The target is the MD-2-related lipid-recognition domain-containing protein from Pelobates.

Target sequence: MKTVIVFVFGVNLLCPGENKEWPTHTLCKTKDLESYYKSCDPFQDFGLSILPCDKYLDNAFAMKIGIILRRDANKMRTVLKLSYDGKYLIAVKKLICDDADKRYSFCGRKKGEYLQIDQTVTFHLLIIPKGNYFLELELFNEDDFKLACANITIISS

Starting minibinder sequence: MEEAKKKLEELINEFLDLFKGTEFEKKLKPMVDVVLDQPEMFMFFIGLVKGFIAELEDDPELQEKAEKKFQEIIEENKEFIEELRKLN

Folding the sequences together gives this model.
Amino acid sequence: MKTVIVFVFGVNLLCPGENKEWPTHTLCKTKDLESYYKSCDPFQDFGLSILPCDKYLDNAFAMKIGIILRRDANKMRTVLKLSYDGKYLIAVKKLICDDADKRYSFCGRKKGEYLQIDQTVTFHLLIIPKGNYFLELELFNEDDFKLACANITIISS
Amino acid sequence: MEEAKKKLEELINEFLDLFKGTEFEKKLKPMVDVVLDQPEMFMFFIGLVKGFIAELEDDPELQEKAEKKFQEIIEENKEFIEELRKLN
Repeated sequence: MKTVIVFVFGVNLLCPGENKEWPTHTLCKTKDLESYYKSCDPFQDFGLSILPCDKYLDNAFAMKIGIILRRDANKMRTVLKLSYDGKYLIAVKKLICDDADKRYSFCGRKKGEYLQIDQTVTFHLLIIPKGNYFLELELFNEDDFKLACANITIISS
Repeated sequence: MEEAKKKLEELINEFLDLFKGTEFEKKLKPMVDVVLDQPEMFMFFIGLVKGFIAELEDDPELQEKAEKKFQEIIEENKEFIEELRKLN
């Protein structure tokens, strides 16, 4: 019952032009909460899921992301930048993998590997307040190479 | 109007004081003006405060004190916080 199938649409569009944009994917759509993501990585689309799909949160959510590594990733950190109604609010940085902690199977992977990150993220947000949020999710390796990039739109009503 | 805003500011600063002298104080400070301007964002601010208390794991004594004080602030301001929650 916990498995939610999130379809990752790698698109093979007939678009010979230069300005290829990745399609917008739905993360969540309920009466009170809509959220969508789009890859801002110039080289790949990718899968992302975030559960539960509810504006009322209970301590934690499960996040899955699947990418192909374009560089070795011996360390990884994520950066979240949040805007509310067009105004910057906060950036949060979290270390996912470092030299001292290699307990996760997705740490220490090499260039060219497919990487799936399954994380329960503790985030003590009781409710998503009404409004329009823009969240930029970025993943970096030890050389500050951007391994993944997602733009997330959240509409809470 | 001005009285409610002053009360909100005092409440936010009580939560901010949990992190006095830590890096988290600086990260939370920009949220003060946002919440004062848009009180519906108070519940988001509280979520960040709880998250930063969890990040104090390398100083368990400080973390325990912060969690206890957090609960005291919540209880002491229960009715006002419920009013803020209803803005959502």

Every structure and binding outcome here was computed, and none was checked by experiment.

The first trial was Asn88→Leu, at the binder's tail, where the asparagine rested against target Ile127 and Pro129. According to the prediction, the mutation made the binder worse at holding the target. The variant could not be placed reliably, so no contacts explained the loss. The starting design remained the parent sequence.

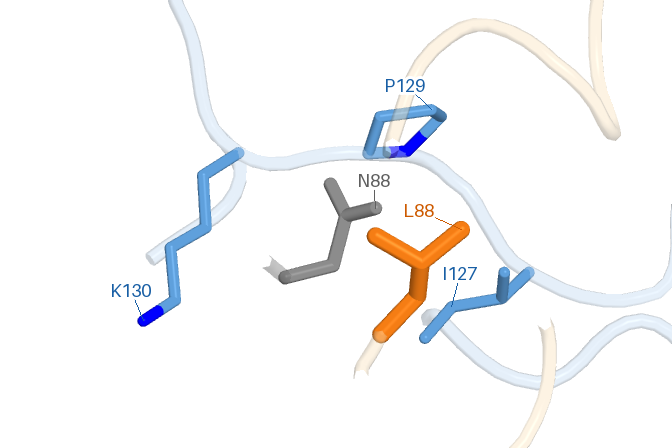
Asn88→Leu, with the old side chain in gray, the new one in orange, and target Ile127, Pro129 and Lys130 in blue. Dashes in these pictures mark polar contacts in a single prediction; a bond that most other predictions lack is treated as absent in the text.

Next came Lys27→Ala, in the binder's second helix, where the lysine only grazed target Ile90. So here was the deal: this variant was predicted to bind better, and it became the parent sequence. The alanine lightly touched target Leu89, Ile90 and Ala91. Binder Gln38 gained a hydrogen bond to target Tyr84, and binder Phe44 shifted from target Leu125 to Leu126. Removing a long, charged side chain may have let the helix settle against this hydrophobic strand.

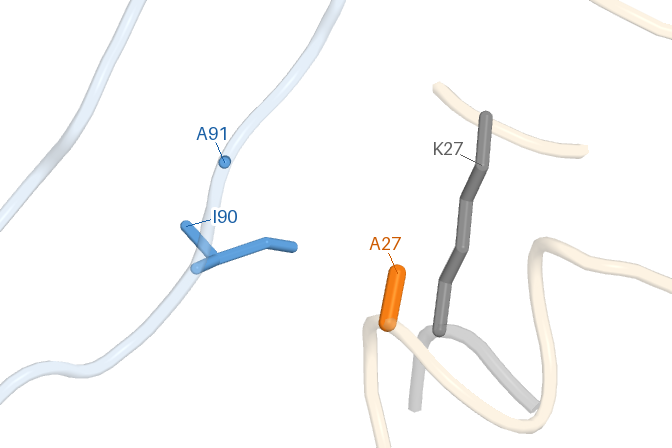
Lys27→Ala beside target Ile90 and Ala91.

Met31→Lys/Phe44→Tyr changed two helices at once. The methionine, in the second, lay on target Leu89, and the phenylalanine, in the third, lay on target Leu82, Leu126 and Pro129. With this pair, the modelled binder appeared to bind far less tightly, and both mutations were dropped. No trustworthy pose emerged. A charge or a hydroxyl could be costly to bury among these nonpolar residues, but neither was tested alone.

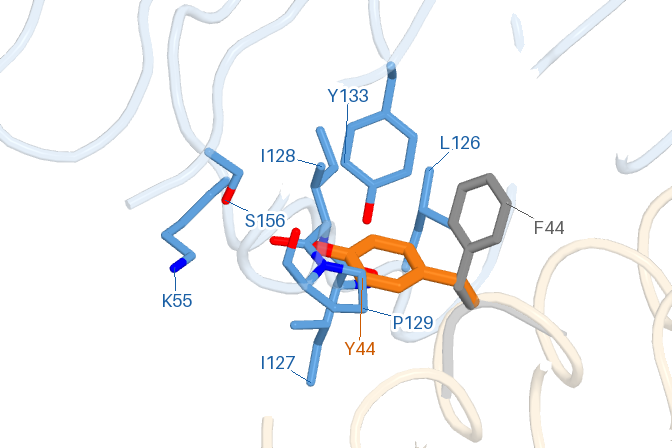
Phe44→Tyr, overlaid on the parent sequence's pose, near target residues including Leu126, Ile127, Pro129 and Tyr133.

Leu48→Phe replaced a third-helix leucine that touched target Ile90. All told, this variant was computed to bind more strongly, and it became the parent sequence. The ring reached target Leu82 and Val92 as well as Ile90, probably covering the hydrophobic face of the strands more fully. Binder Met31 also gained a backbone hydrogen bond with target Leu89, and binder Phe44 picked up target Leu89 and Tyr133, although binder Met43 lost target Ile127.

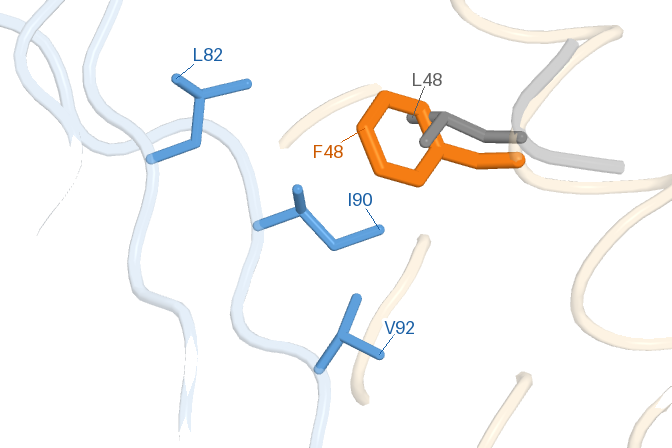
Leu48→Phe with target Leu82, Ile90 and Val92.

Then came Gln38→Lys/Phe44→Leu. The glutamine, in a loop, leaned on target Tyr84 and hydrogen-bonded to it, while the phenylalanine met target Leu82, Leu89, Pro129 and Tyr133. The prediction was that the pair made the binder better at holding the target, so both were carried forward. The lysine kept both interactions with target Tyr84, the leucine only skimmed its neighbours, and binder Met31 lost its backbone hydrogen bond. A smaller side chain at 44 might have eased crowding, but the contacts did not explain the gain, and either mutation could have caused it.

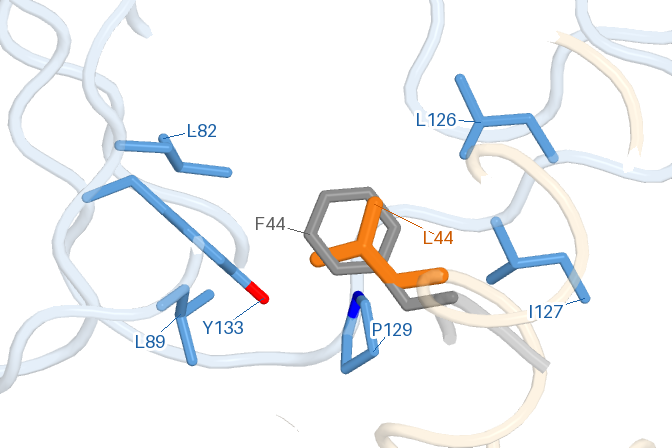
Phe44→Leu among target Leu82, Leu89, Leu126, Ile127, Pro129 and Tyr133.

Met43→Val shortened a third-helix residue that was by now back against target Ile127. The story here was that predicted binding stayed about the same, so the parent sequence stood. Valine kept that contact, suggesting that a smaller hydrophobic group sufficed. Binder Leu44 reached target Leu126 and binder Asn88 hydrogen-bonded to the backbone of target Lys130, without evident benefit.

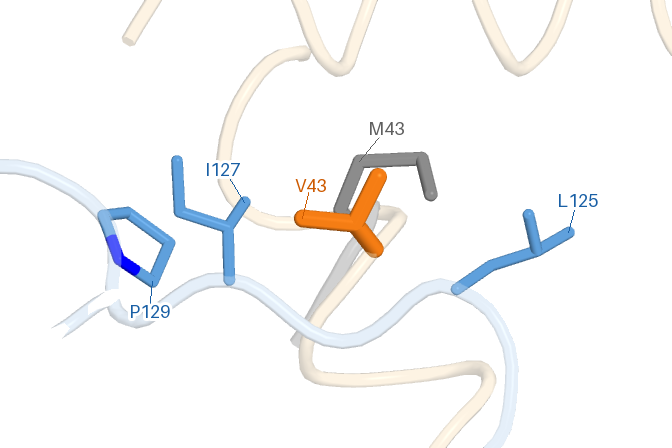
Met43→Val near target Leu125, Ile127 and Pro129.

Met43→Val/Ala54→Glu combined that same mutation beside target Ile127 with one farther along the helix, where the alanine had no lasting target contact. With these two, the binder appeared in the model to bind about as tightly, and neither was kept. The valine again touched target Ile127, and the glutamate found no steady partner. New polar contacts near the tail, including a salt bridge from binder Arg85 to target Asp58, seemed to add little.

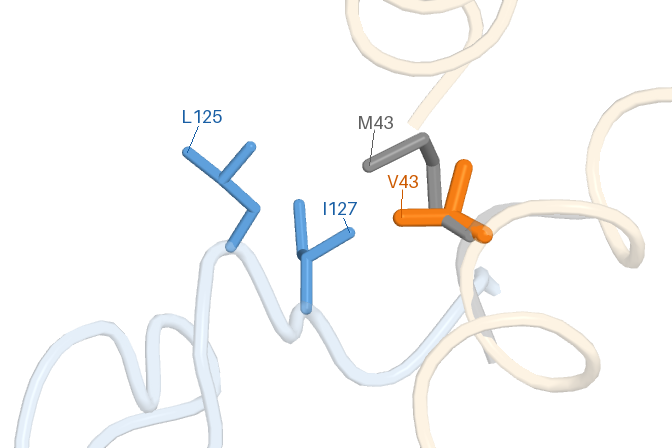
Met43→Val in the double mutant, with target Leu125 and Ile127.

Met31→Leu returned to the binder residue lying on target Leu89. Overall, this variant was expected to bind much as before, and methionine stayed. Leucine preserved the packing and restored the backbone hydrogen bond to that same residue, so the two similarly sized hydrophobic side chains looked interchangeable.

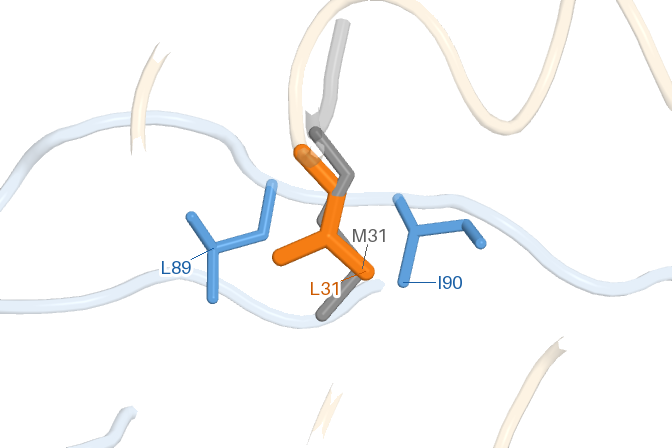
Met31→Leu beside target Leu89 and Ile90.

Phe52→Arg exchanged a third-helix ring that sat on target Ile90 and Val92 for a charged side chain. According to the prediction, the binder was no better or worse at holding the target, and the parent sequence was unchanged. The arginine made no stable contact, and binder Glu55 lost its salt bridge to target Lys94, while binder Met31 regained its backbone hydrogen bond. Either these changes offset each other or the ring had contributed little.

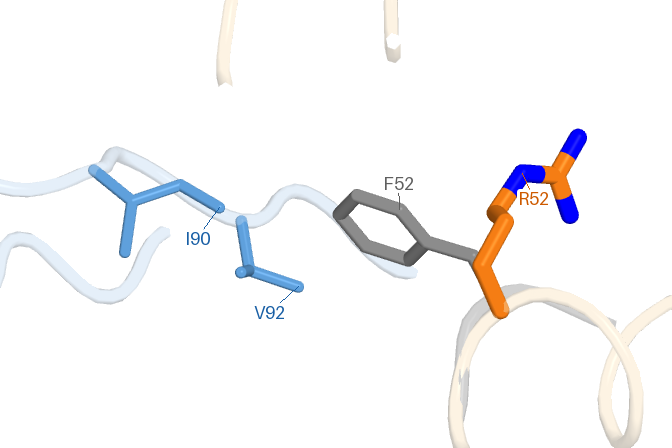
Phe52→Arg with target Ile90 and Val92.

In Leu28→Gly/Glu40→Asp, the second-helix leucine had pressed on target Ile90, and the third-helix glutamate had just brushed target Pro129. Here was the upshot: the variant was predicted to bind far worse, and it was discarded. The aspartate still brushed the proline, but the glycine made no steady contact, and binder Phe48 and Phe52 both lost target Val92. Glycine removes packing and tends to destabilize helices, making it the likelier cause, although it was not isolated.

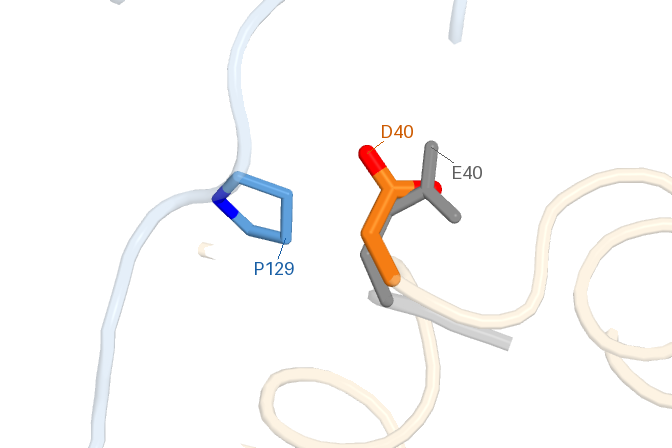
Glu40→Asp next to target Pro129.

Met31→Val/Phe48→Met altered the methionine on target Leu89 and the ring that now spanned target Leu82, Ile90, Val92 and Phe123. With both mutations, the modelled binder appeared to bind less tightly, so the parent sequence stayed. The valine touched target Leu89 and Ile90, but the new methionine retained only Ile90. Losing the ring's broad coverage was a plausible reason, though valine's poor fit to helices could also have mattered.

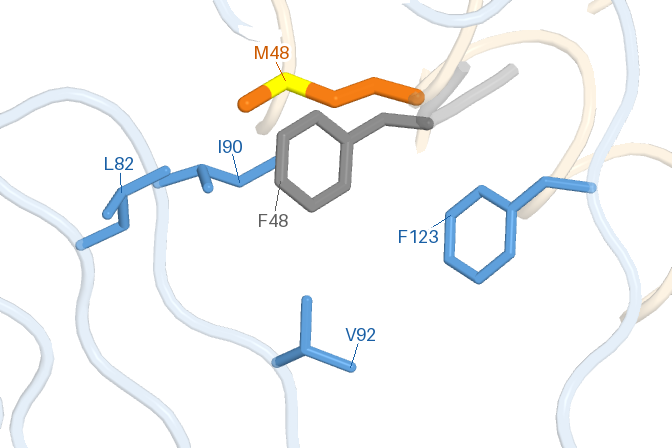
Phe48→Met with target Leu82, Ile90, Val92 and Phe123.

Gly47→Leu added a side chain where the third helix made only glancing contact with target Phe123 and His124. All told, the variant was computed to bind more weakly, and glycine was retained. The leucine settled against target Phe123 and Leu126, but binder Lys50 lost target His124. The extra bulk may have disturbed the helix's close approach to this target loop.

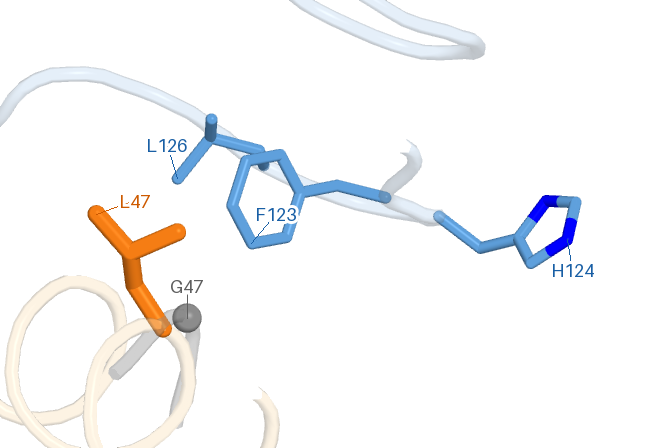
Gly47→Leu beside target Phe123, His124 and Leu126.

Glu40→His revisited the binder glutamate at the edge of target Pro129. By the prediction, it left the binder's hold about the same, and it was not adopted. The histidine lay against target Pro129 and Lys130 and hydrogen-bonded to the latter's backbone, while binder Met41 gained target Tyr133. Extra contacts at this margin apparently counted for little.

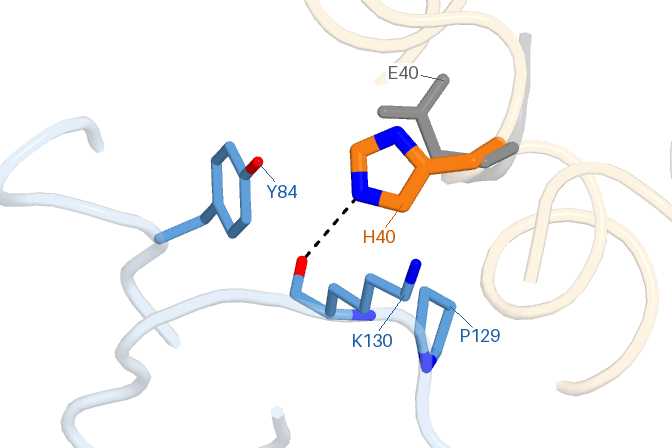
Glu40→His with target Tyr84, Pro129 and Lys130.

Met43→Leu/Lys50→Leu changed third-helix residues that touched target Ile127 and His124, respectively. The deal with this variant was roughly unchanged predicted binding, so the parent sequence stood. Binder Leu43 kept its contact, whereas Leu50 only just reached the target histidine. That suggested the lysine's packing was not essential, and that its loss might not fully explain the Gly47→Leu result.

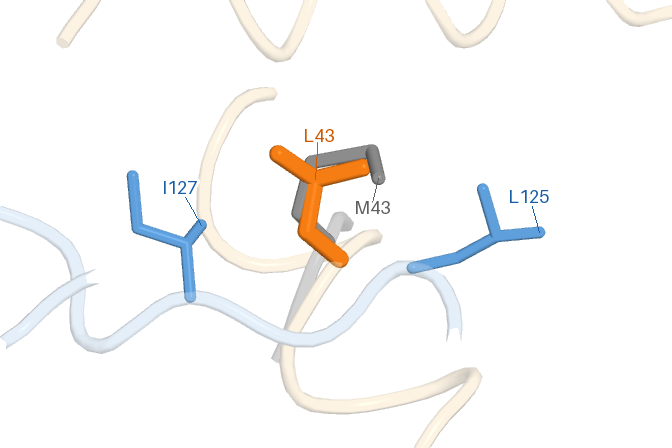
Met43→Leu near target Leu125 and Ile127.

In Leu44→Val/Ala54→Glu, the leucine had been skimming target Leu82, Leu89, Ile127, Pro129 and Tyr133, and the alanine had no steady partner. With this pair, the binder was predicted to bind more tightly, and both mutations were kept. The valine nestled against target Leu125 and Pro129, and the glutamate hydrogen-bonded to target His124. Because that glutamate had found no partner earlier, the compact valine may have helped bring the target loop within reach, but their contributions were not separated.

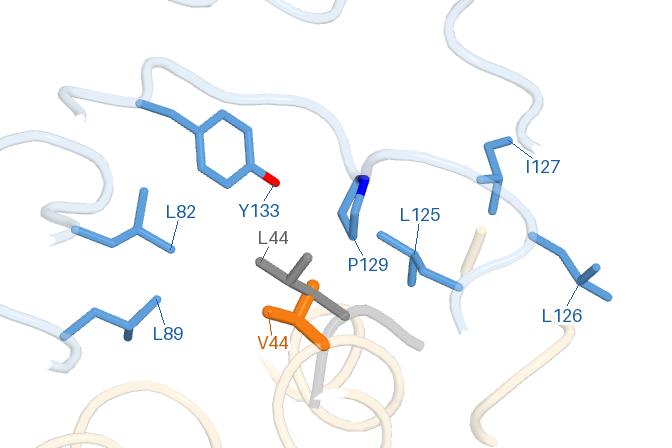
Leu44→Val among target residues including Leu82, Leu89, Leu125, Pro129 and Tyr133.

That variant was the best overall, carrying Lys27→Ala/Gln38→Lys/Phe44→Val/Leu48→Phe/Ala54→Glu. It was predicted to bind far better than the starting design, through a confidently modelled interface.

Final sequence: MEEAKKKLEELINEFLDLFKGTEFEKALKPMVDVVLDKPEMFMVFIGFVKGFIEELEDDPELQEKAEKKFQEIIEENKEFIEELRKLN

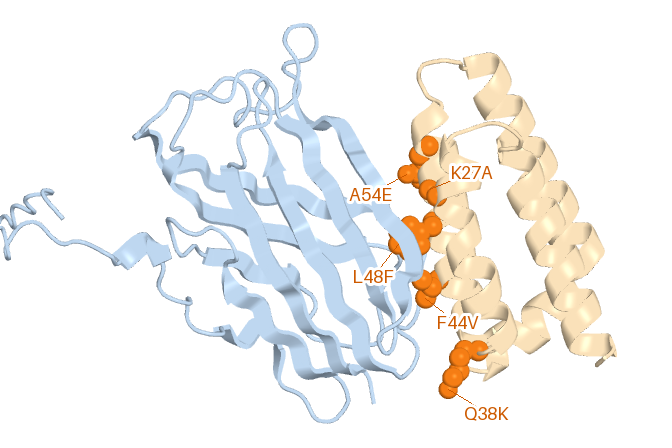
The final complex, with the target in pale blue, the binder in pale orange, and side chains that differ from the start as orange spheres.

So what did this target want? The predictions favored hydrophobic cover for its strands: an aromatic ring at binder position 48 over target Leu82, Ile90 and Val92, methionine or leucine at binder 31 against target Leu89, a small alanine at binder 27, and probably leucine at binder 28. Binder Val34 and Met41 packed around target Tyr84, though neither was varied.

Opposite the target loop from Phe123 to Pro129, they favored compact binder residues, with glycine at 47 and, judging only from paired mutations, valine at 44. Polar residues completed the best model, with binder Lys38 on target Tyr84, binder Glu54 bonded to target His124, and binder Asp37 and Glu55 forming salt bridges to target Lys87 and Lys94. Binder positions 40, 43, 50 and 52 tolerated the replacements tried.

The predictions argued against leucine at binder 47 or 88 and, less certainly because these came in pairs, against glycine at 28, lysine at 31, tyrosine at 44 and giving up the ring at 48.